Engineer: The target is a DUF5655 domain-containing protein from Fournierella, possibly just one domain of it: MPRKEAGTMNGDALCFFDGKPEELALYEALEARIFSEIENVRLKVSKSQISFYSRRLFACVSFLRARRKAELPAHYIVLTLGLDRPLDTPRAAVVTEPYPNRWTHHFVLSRKEEIDDELMGWVKQAAVFAAVK

The starting binder is this nanobody: QVQLQESGGGLVQAGGSLRLSCAASGTTLSDSEFGWYRQAPGKEREFVATIEFEEFTYYADSVKGRFTISRDNAKNTVYLQMNSLKPEDTAVYYCAVTLLREGGTRYWGQGTQVTVSS

In silico complex, binder last:
Amino acid sequence: MPRKEAGTMNGDALCFFDGKPEELALYEALEARIFSEIENVRLKVSKSQISFYSRRLFACVSFLRARRKAELPAHYIVLTLGLDRPLDTPRAAVVTEPYPNRWTHHFVLSRKEEIDDELMGWVKQAAVFAAVK
Amino acid sequence: QVQLQESGGGLVQAGGSLRLSCAASGTTLSDSEFGWYRQAPGKEREFVATIEFEEFTYYADSVKGRFTISRDNAKNTVYLQMNSLKPEDTAVYYCAVTLLREGGTRYWGQGTQVTVSS
């Protein structure tokens, strides 16, 4: 899967979201905010995720089942972020600590309004955290 | 219901290699985070490697460059390839799975002994 710069991955994204127009609309809104607000962003589309890099991998988007099926919206994407602390927010569907001082957060997004300044603040923190590793 | 079975441990000379396997049942790898941890006698269990999805792999500094975590979704199995083994790698190695749809509940295997002779 080739790595792409801002605004150049439409064909790969279309394949990733084939048959998923609502999820694509969510993703496009999120992608636009990430490229607008994080410097030197590149992305890579793979089989199960879209990965965002600055110097290092800081976020990914997937269809991960981060809740039980009955608790998931009909149409969603999951934003996954690594941070140096666990967030105290109900917006994170699940938070794990795979090793000390790394807290992986999975956010289930189903409405464009959820891609807000608070979420983007966490994305920016994840980009900073990834850069110092 | 979730069960993990490690295998592939044993006695090996320093500089040698081993490949550990962790077979999972009661879950699928695509919905889970996996990791390898180890515990030497008299020490706390410590992180070795994790794999989140296809590309989020992380390693303890002590094993970086020598160990590789990987997964085979068709076999529902996670692996730890351990190269250039050192006596300080001697420990019981555990795999763990974190079920994200259960709020991050972690399940542990029984462990497999790795002994590296000098």

Where does it sit?

Analyst: Across target strands bearing C60, T80, T104 and H106, and the loops around Q49, L64 and Y99. CDR2 supplies most contacts, helped by CDR1, CDR3 and the framework. Numbering is sequential along each chain, not an antibody scheme. All structures and binding verdicts here are computed, with no experiment behind them.

Engineer: Binder R101, in CDR3, only grazes the target loop from R65 to R68. Does R101K favour or disfavour complex formation?

Analyst: Neither, by prediction. Lysine rests against target R67 and keeps the positive charge, so little changes. The starting design remains the incumbent, our best so far.

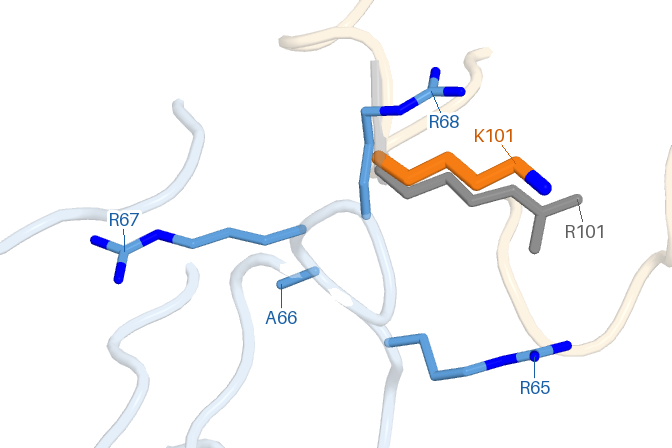
R101K beside target R65 to R68, with the old side chain gray, the new one orange and target residues blue. Dashes in these pictures mark polar contacts in a single prediction; a bond that most other predictions lack is treated as absent in the text.

Engineer: Gain, loss or no change from R101S, at that same lightly touching position?

Analyst: No predicted change. Serine forms a backbone-to-backbone hydrogen bond with target R68, while CDR2 gains contact with target K47 and loses some packing on T104 and H106. The side chain at 101 seems to matter little.

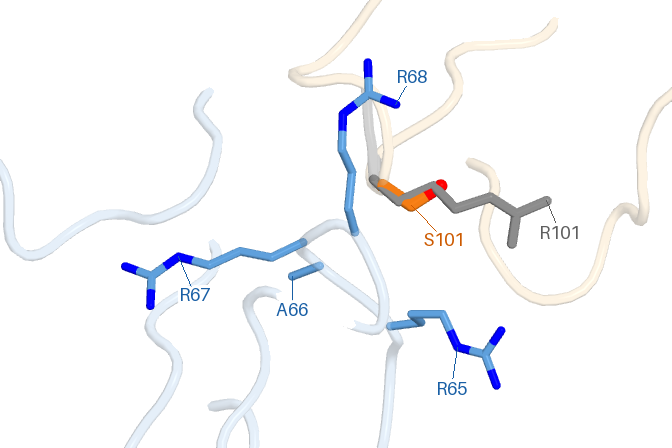
R101S beside target R65, A66, R67 and R68.

Engineer: Binder E52, in CDR2, forms a salt bridge with target R102 and both packs and hydrogen-bonds with T104. Would I regret ordering E52Q?

Analyst: Not really; modelled binding is about the same. Glutamine keeps the T104 hydrogen bond and leans on target P98, suggesting the salt bridge is dispensable.

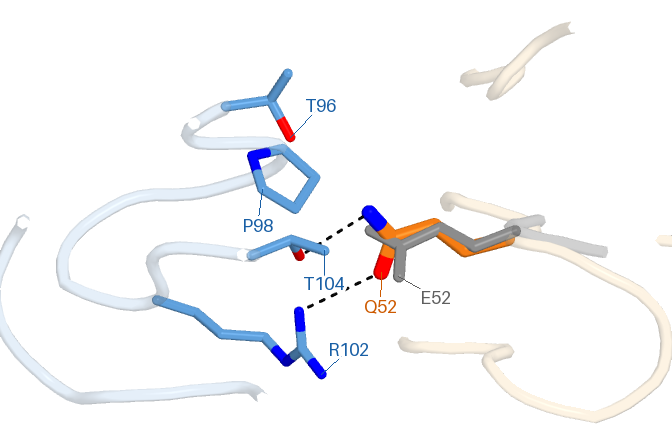
E52Q with target T96, P98, R102 and T104.

Engineer: Binder S30, in CDR1, has no stable contact, while F53, in CDR2, lies against target Q49, C60, L64, T80 and H106. Is the complex favoured or disfavoured by S30D+F53L?

Analyst: Favoured in the prediction, making this the incumbent. Leucine keeps C60, L64 and T80. The aspartate only brushes target L64 and R65, but neighbouring binder D31 gains a salt bridge to R65, while binder E54 loses its bond to target S46. Charge pairing or a better leucine fit could be responsible; neither mutation is isolated.

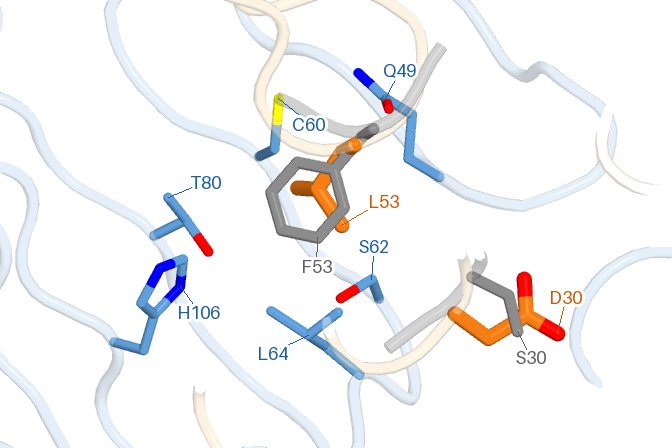
S30D+F53L with target Q49, C60, S62, L64, T80 and H106.

Engineer: Binder E52 holds target R102 and T104, and E54 hydrogen-bonds to the target's K47 to Q49 loop. Gain, loss or no change from E52G+E54F?

Analyst: A predicted loss. Glycine makes no lasting contact, phenylalanine merely packs on Q49, and binder E55 loses its salt bridge to target K44. Stripping out these polar links probably costs more than the ring returns, though the blame can't be divided.

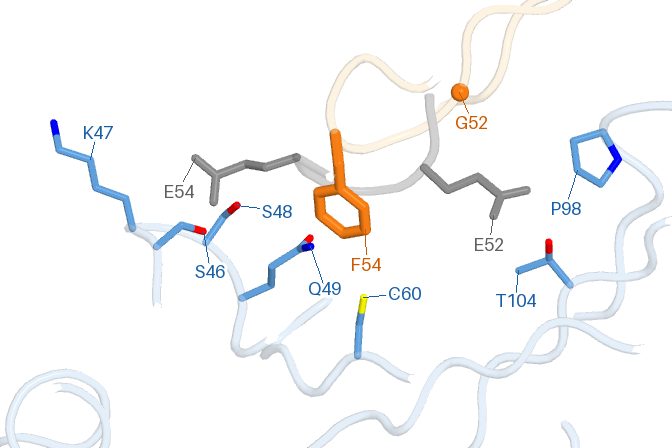
E52G+E54F with target S46 to Q49, C60, P98 and T104.

Engineer: Binder F56, in CDR2, covers target L57, F58, A59, C60 and T80. Is F56Y an order I'd regret?

Analyst: Not really; expected binding holds level. Tyrosine adds a hydrogen bond to target R102 but gives up F58 and A59, plausibly an even trade.

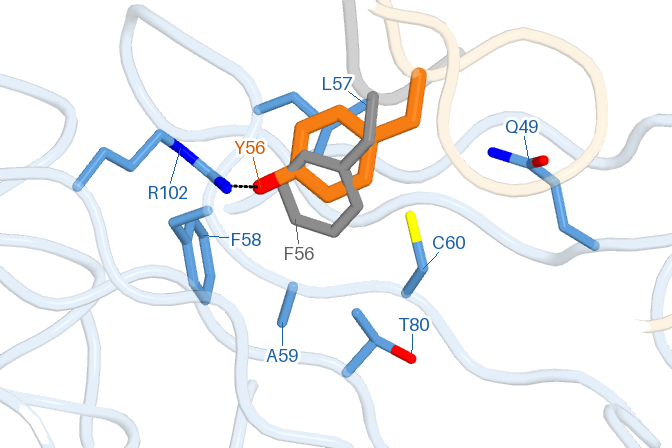
F56Y with target L57 to C60, T80 and R102.

Engineer: Binder L53 sits on target C60, L64 and T80. Does L53I favour or disfavour the complex?

Analyst: Neither, as modelled. Isoleucine keeps those partners and also reaches target Q49 and S62. The patch seems to accept either aliphatic shape, and the incumbent keeps leucine.

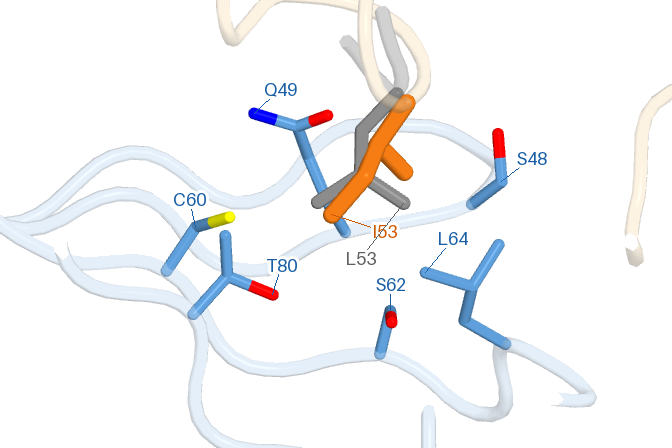
L53I with target Q49, C60, S62, L64 and T80.

Engineer: Binder L100, in CDR3, nestles against target L64, V94 and H106. Gain, loss or no change from L100R?

Analyst: A large predicted loss. Arginine still touches L64 and V94 but leaves H106. The likely cost is putting a long, charged side chain on a mostly hydrophobic patch.

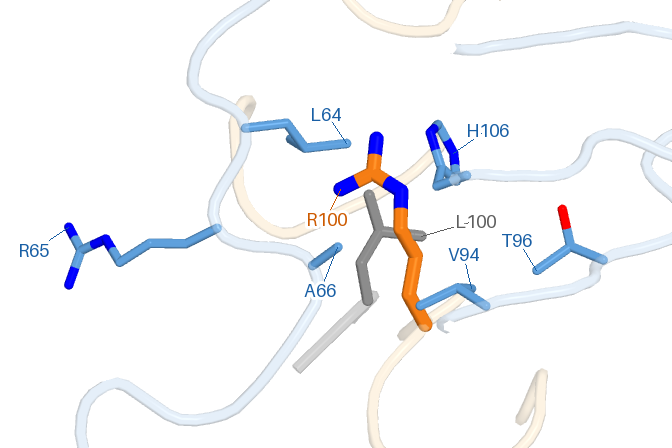
L100R with target L64, R65, A66, V94, T96 and H106.

Engineer: Binder L53 touches target C60, L64 and T80, while Y58, in CDR2, packs on target Y99 and R102 and hydrogen-bonds to the latter. Would I regret L53I+Y58H?

Analyst: Not really; predicted binding matches the incumbent's, so neither is kept. Histidine packs and hydrogen-bonds with both Y99 and R102, while isoleucine now touches Q49 and L64 but not C60 or T80. The effects could be small or could cancel.

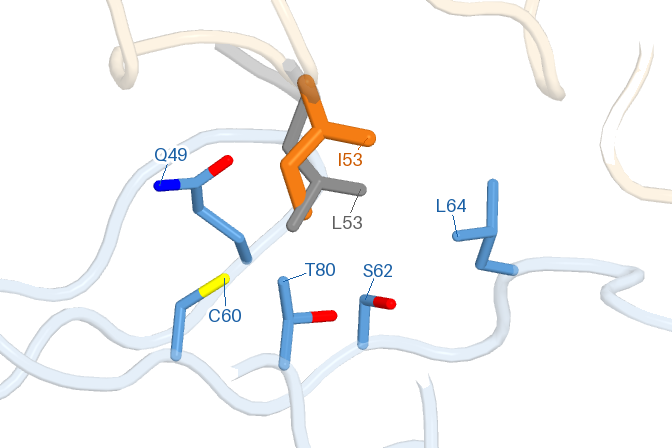
L53I with target Q49, C60, S62, L64 and T80.

Engineer: Binder Y58 still lies against target Y99 and R102. Is complex formation favoured or disfavoured by Y58T?

Analyst: Disfavoured, the prediction says. Threonine touches Y99 but loses R102 entirely, probably because it is too short.

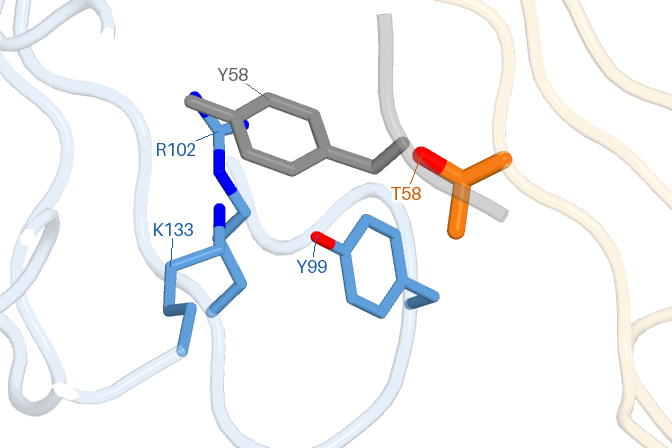
Y58T with target Y99, R102 and K133.

Engineer: From the same tyrosine contacts, gain, loss or no change from Y58H alone?

Analyst: A predicted gain, and it becomes the incumbent. Histidine packs on target Y99 and R102 and hydrogen-bonds to R102, just as tyrosine does, so the contacts don't explain its edge. L53I may have masked the benefit in the paired mutant.

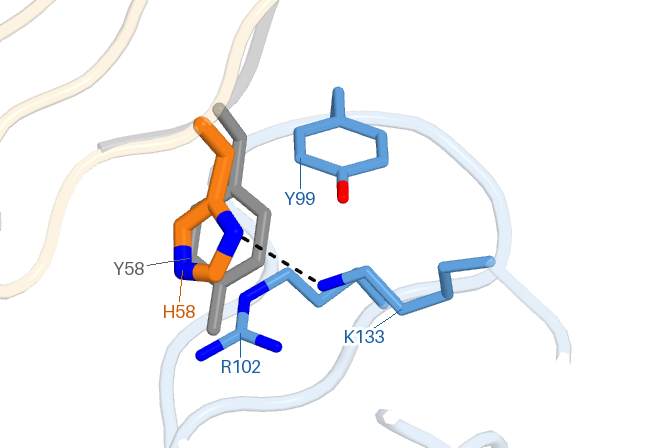
Y58H with target Y99, R102 and K133.

Engineer: In this incumbent, binder L100 meets target L64, A66, V94 and H106. Would I regret ordering L100Y?

Analyst: Probably; computed binding gets worse. Tyrosine keeps all but A66, yet binder E33, in CDR1, loses its packing on target T96 and its hydrogen bond to H106. The bulky ring may crowd that neighbourhood.

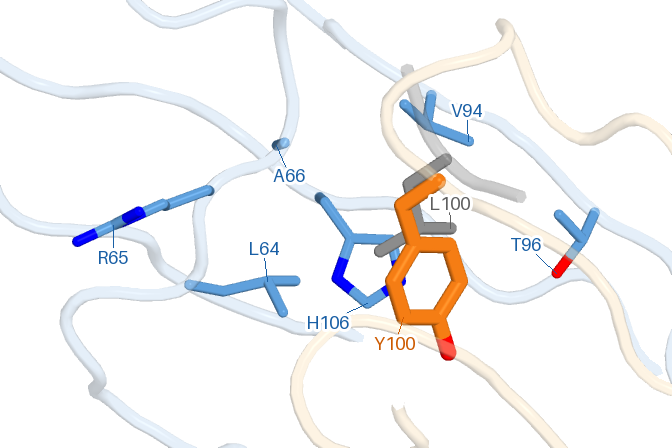
L100Y with target L64, R65, A66, V94, T96 and H106.

Engineer: Binder F56 rests on target L57, C60 and T80, and R106, in CDR3, hydrogen-bonds to the backbone of target E97. Does F56R+R106T favour or disfavour the complex?

Analyst: It is strongly disfavoured in the prediction. The new arginine keeps only L57 and brings positive charge near target R102. Threonine holds no contact, and binder L53 trades target T80 for Q49. Repulsion, lost packing and the missing bond could all contribute, so neither mutation can be singled out.

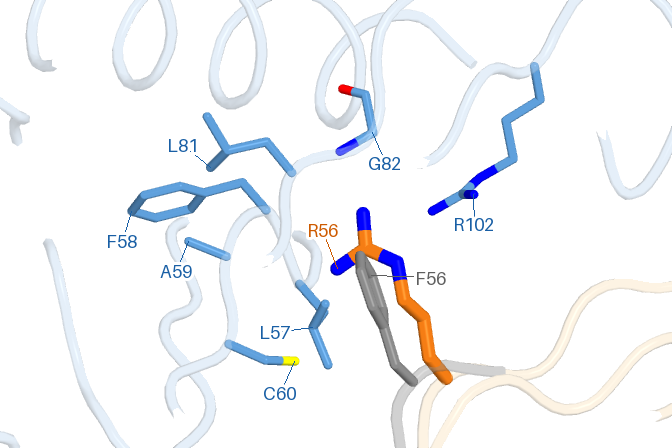
F56R with target L57 to C60, L81, G82 and R102.

Engineer: With binder F56 still on target L57, C60 and T80, gain, loss or no change from F56W?

Analyst: A gain in predicted binding, so this is now the incumbent. Tryptophan keeps those partners and extends to target F58, A59 and R102, while binder H58 adds a hydrogen bond to target Y99. The broader ring probably fills this surface better than phenylalanine or tyrosine.

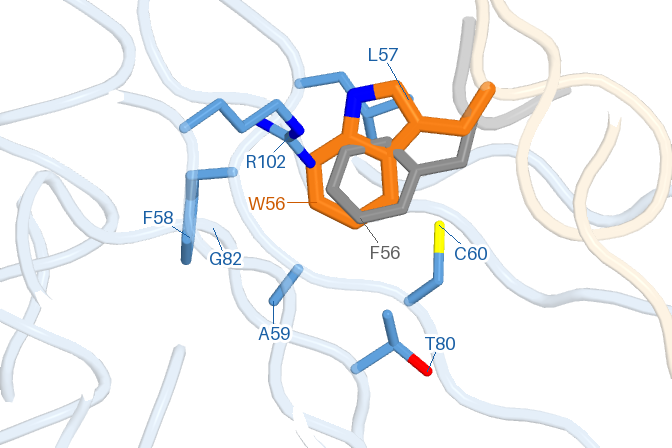
F56W with target L57 to C60, T80, G82 and R102.

Engineer: Binder L100 now contacts target L64 and H106. Is L100V something I'd regret?

Analyst: Not really; expected binding is about equal. Valine touches both, plus target A66 and V94. Unlike arginine and tyrosine, it is compact and nonpolar, which apparently suffices. Leucine stays.

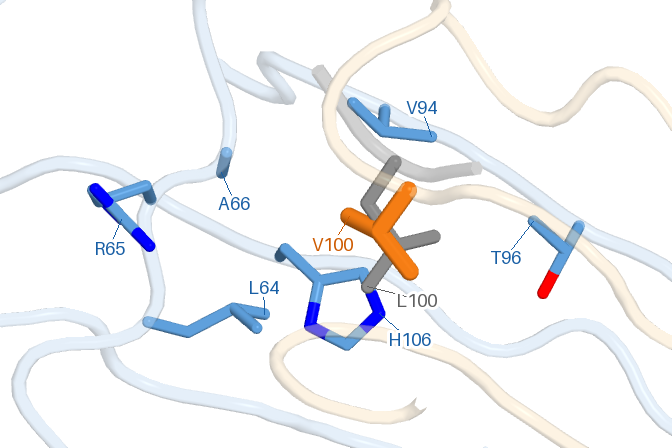
L100V with target L64, R65, A66, V94, T96 and H106.

Engineer: Binder G104, in CDR3, skims target V94 and T96. Is the complex favoured or disfavoured by G104P?

Analyst: Neither, by prediction. Proline packs on V94, but binder E33 loses its hydrogen bond to target H106, perhaps offsetting that. Glycine stays.

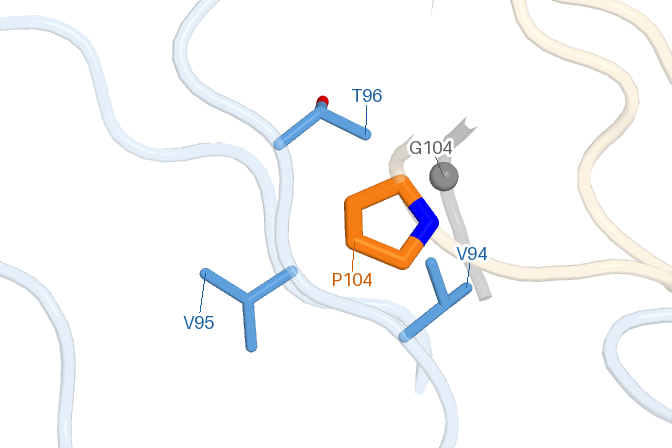
G104P with target V94, V95 and T96.

Engineer: Which design comes out best?

Analyst: The one carrying S30D+F53L+Y58H+F56W, with a confidently modelled interface and far better predicted binding than the start: QVQLQESGGGLVQAGGSLRLSCAASGTTLDDSEFGWYRQAPGKEREFVATIELEEWTHYADSVKGRFTISRDNAKNTVYLQMNSLKPEDTAVYYCAVTLLREGGTRYWGQGTQVTVSS

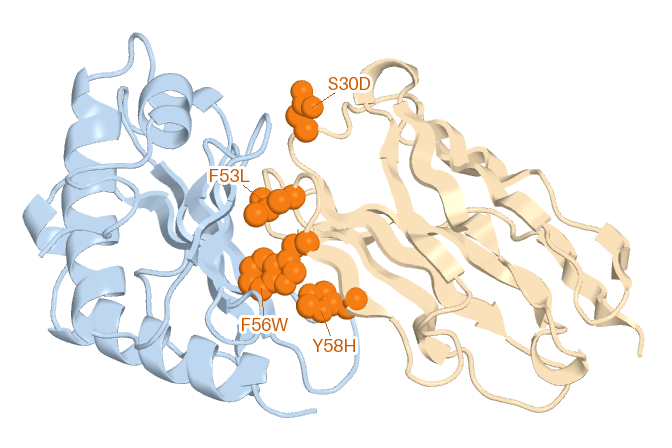
The final complex, with the target pale blue, the binder pale orange and side chains that differ from the start as orange spheres.

Engineer: What does this target want from a binder?

Analyst: The predictions favour hydrophobic packing edged by polar links. On the binder, that means tryptophan at 56 across target L57 to C60 and T80, an aliphatic residue such as leucine at 53, and leucine or valine at 100 against target L64 and H106. Position 58 prefers a ring that reaches target Y99 and R102, with histidine the best tried.

Around these, the best design pairs binder D31 with target R65, E33 with T96 and H106, E52 with R102 and T104, E54 with the K47 to Q49 loop, E55 with K44, and R106 with the E97 backbone. Binder framework residues Y37 and F47 meet target P98 and Y99. Binder 52 tolerates glutamine, and 101 and 104 accept the changes tried.

The predictions argue against arginine or tyrosine at binder 100 and threonine at 58. They also disfavour E52G+E54F, which strips polar links, and F56R+R106T, which puts like charges together, although those are judged only as pairs.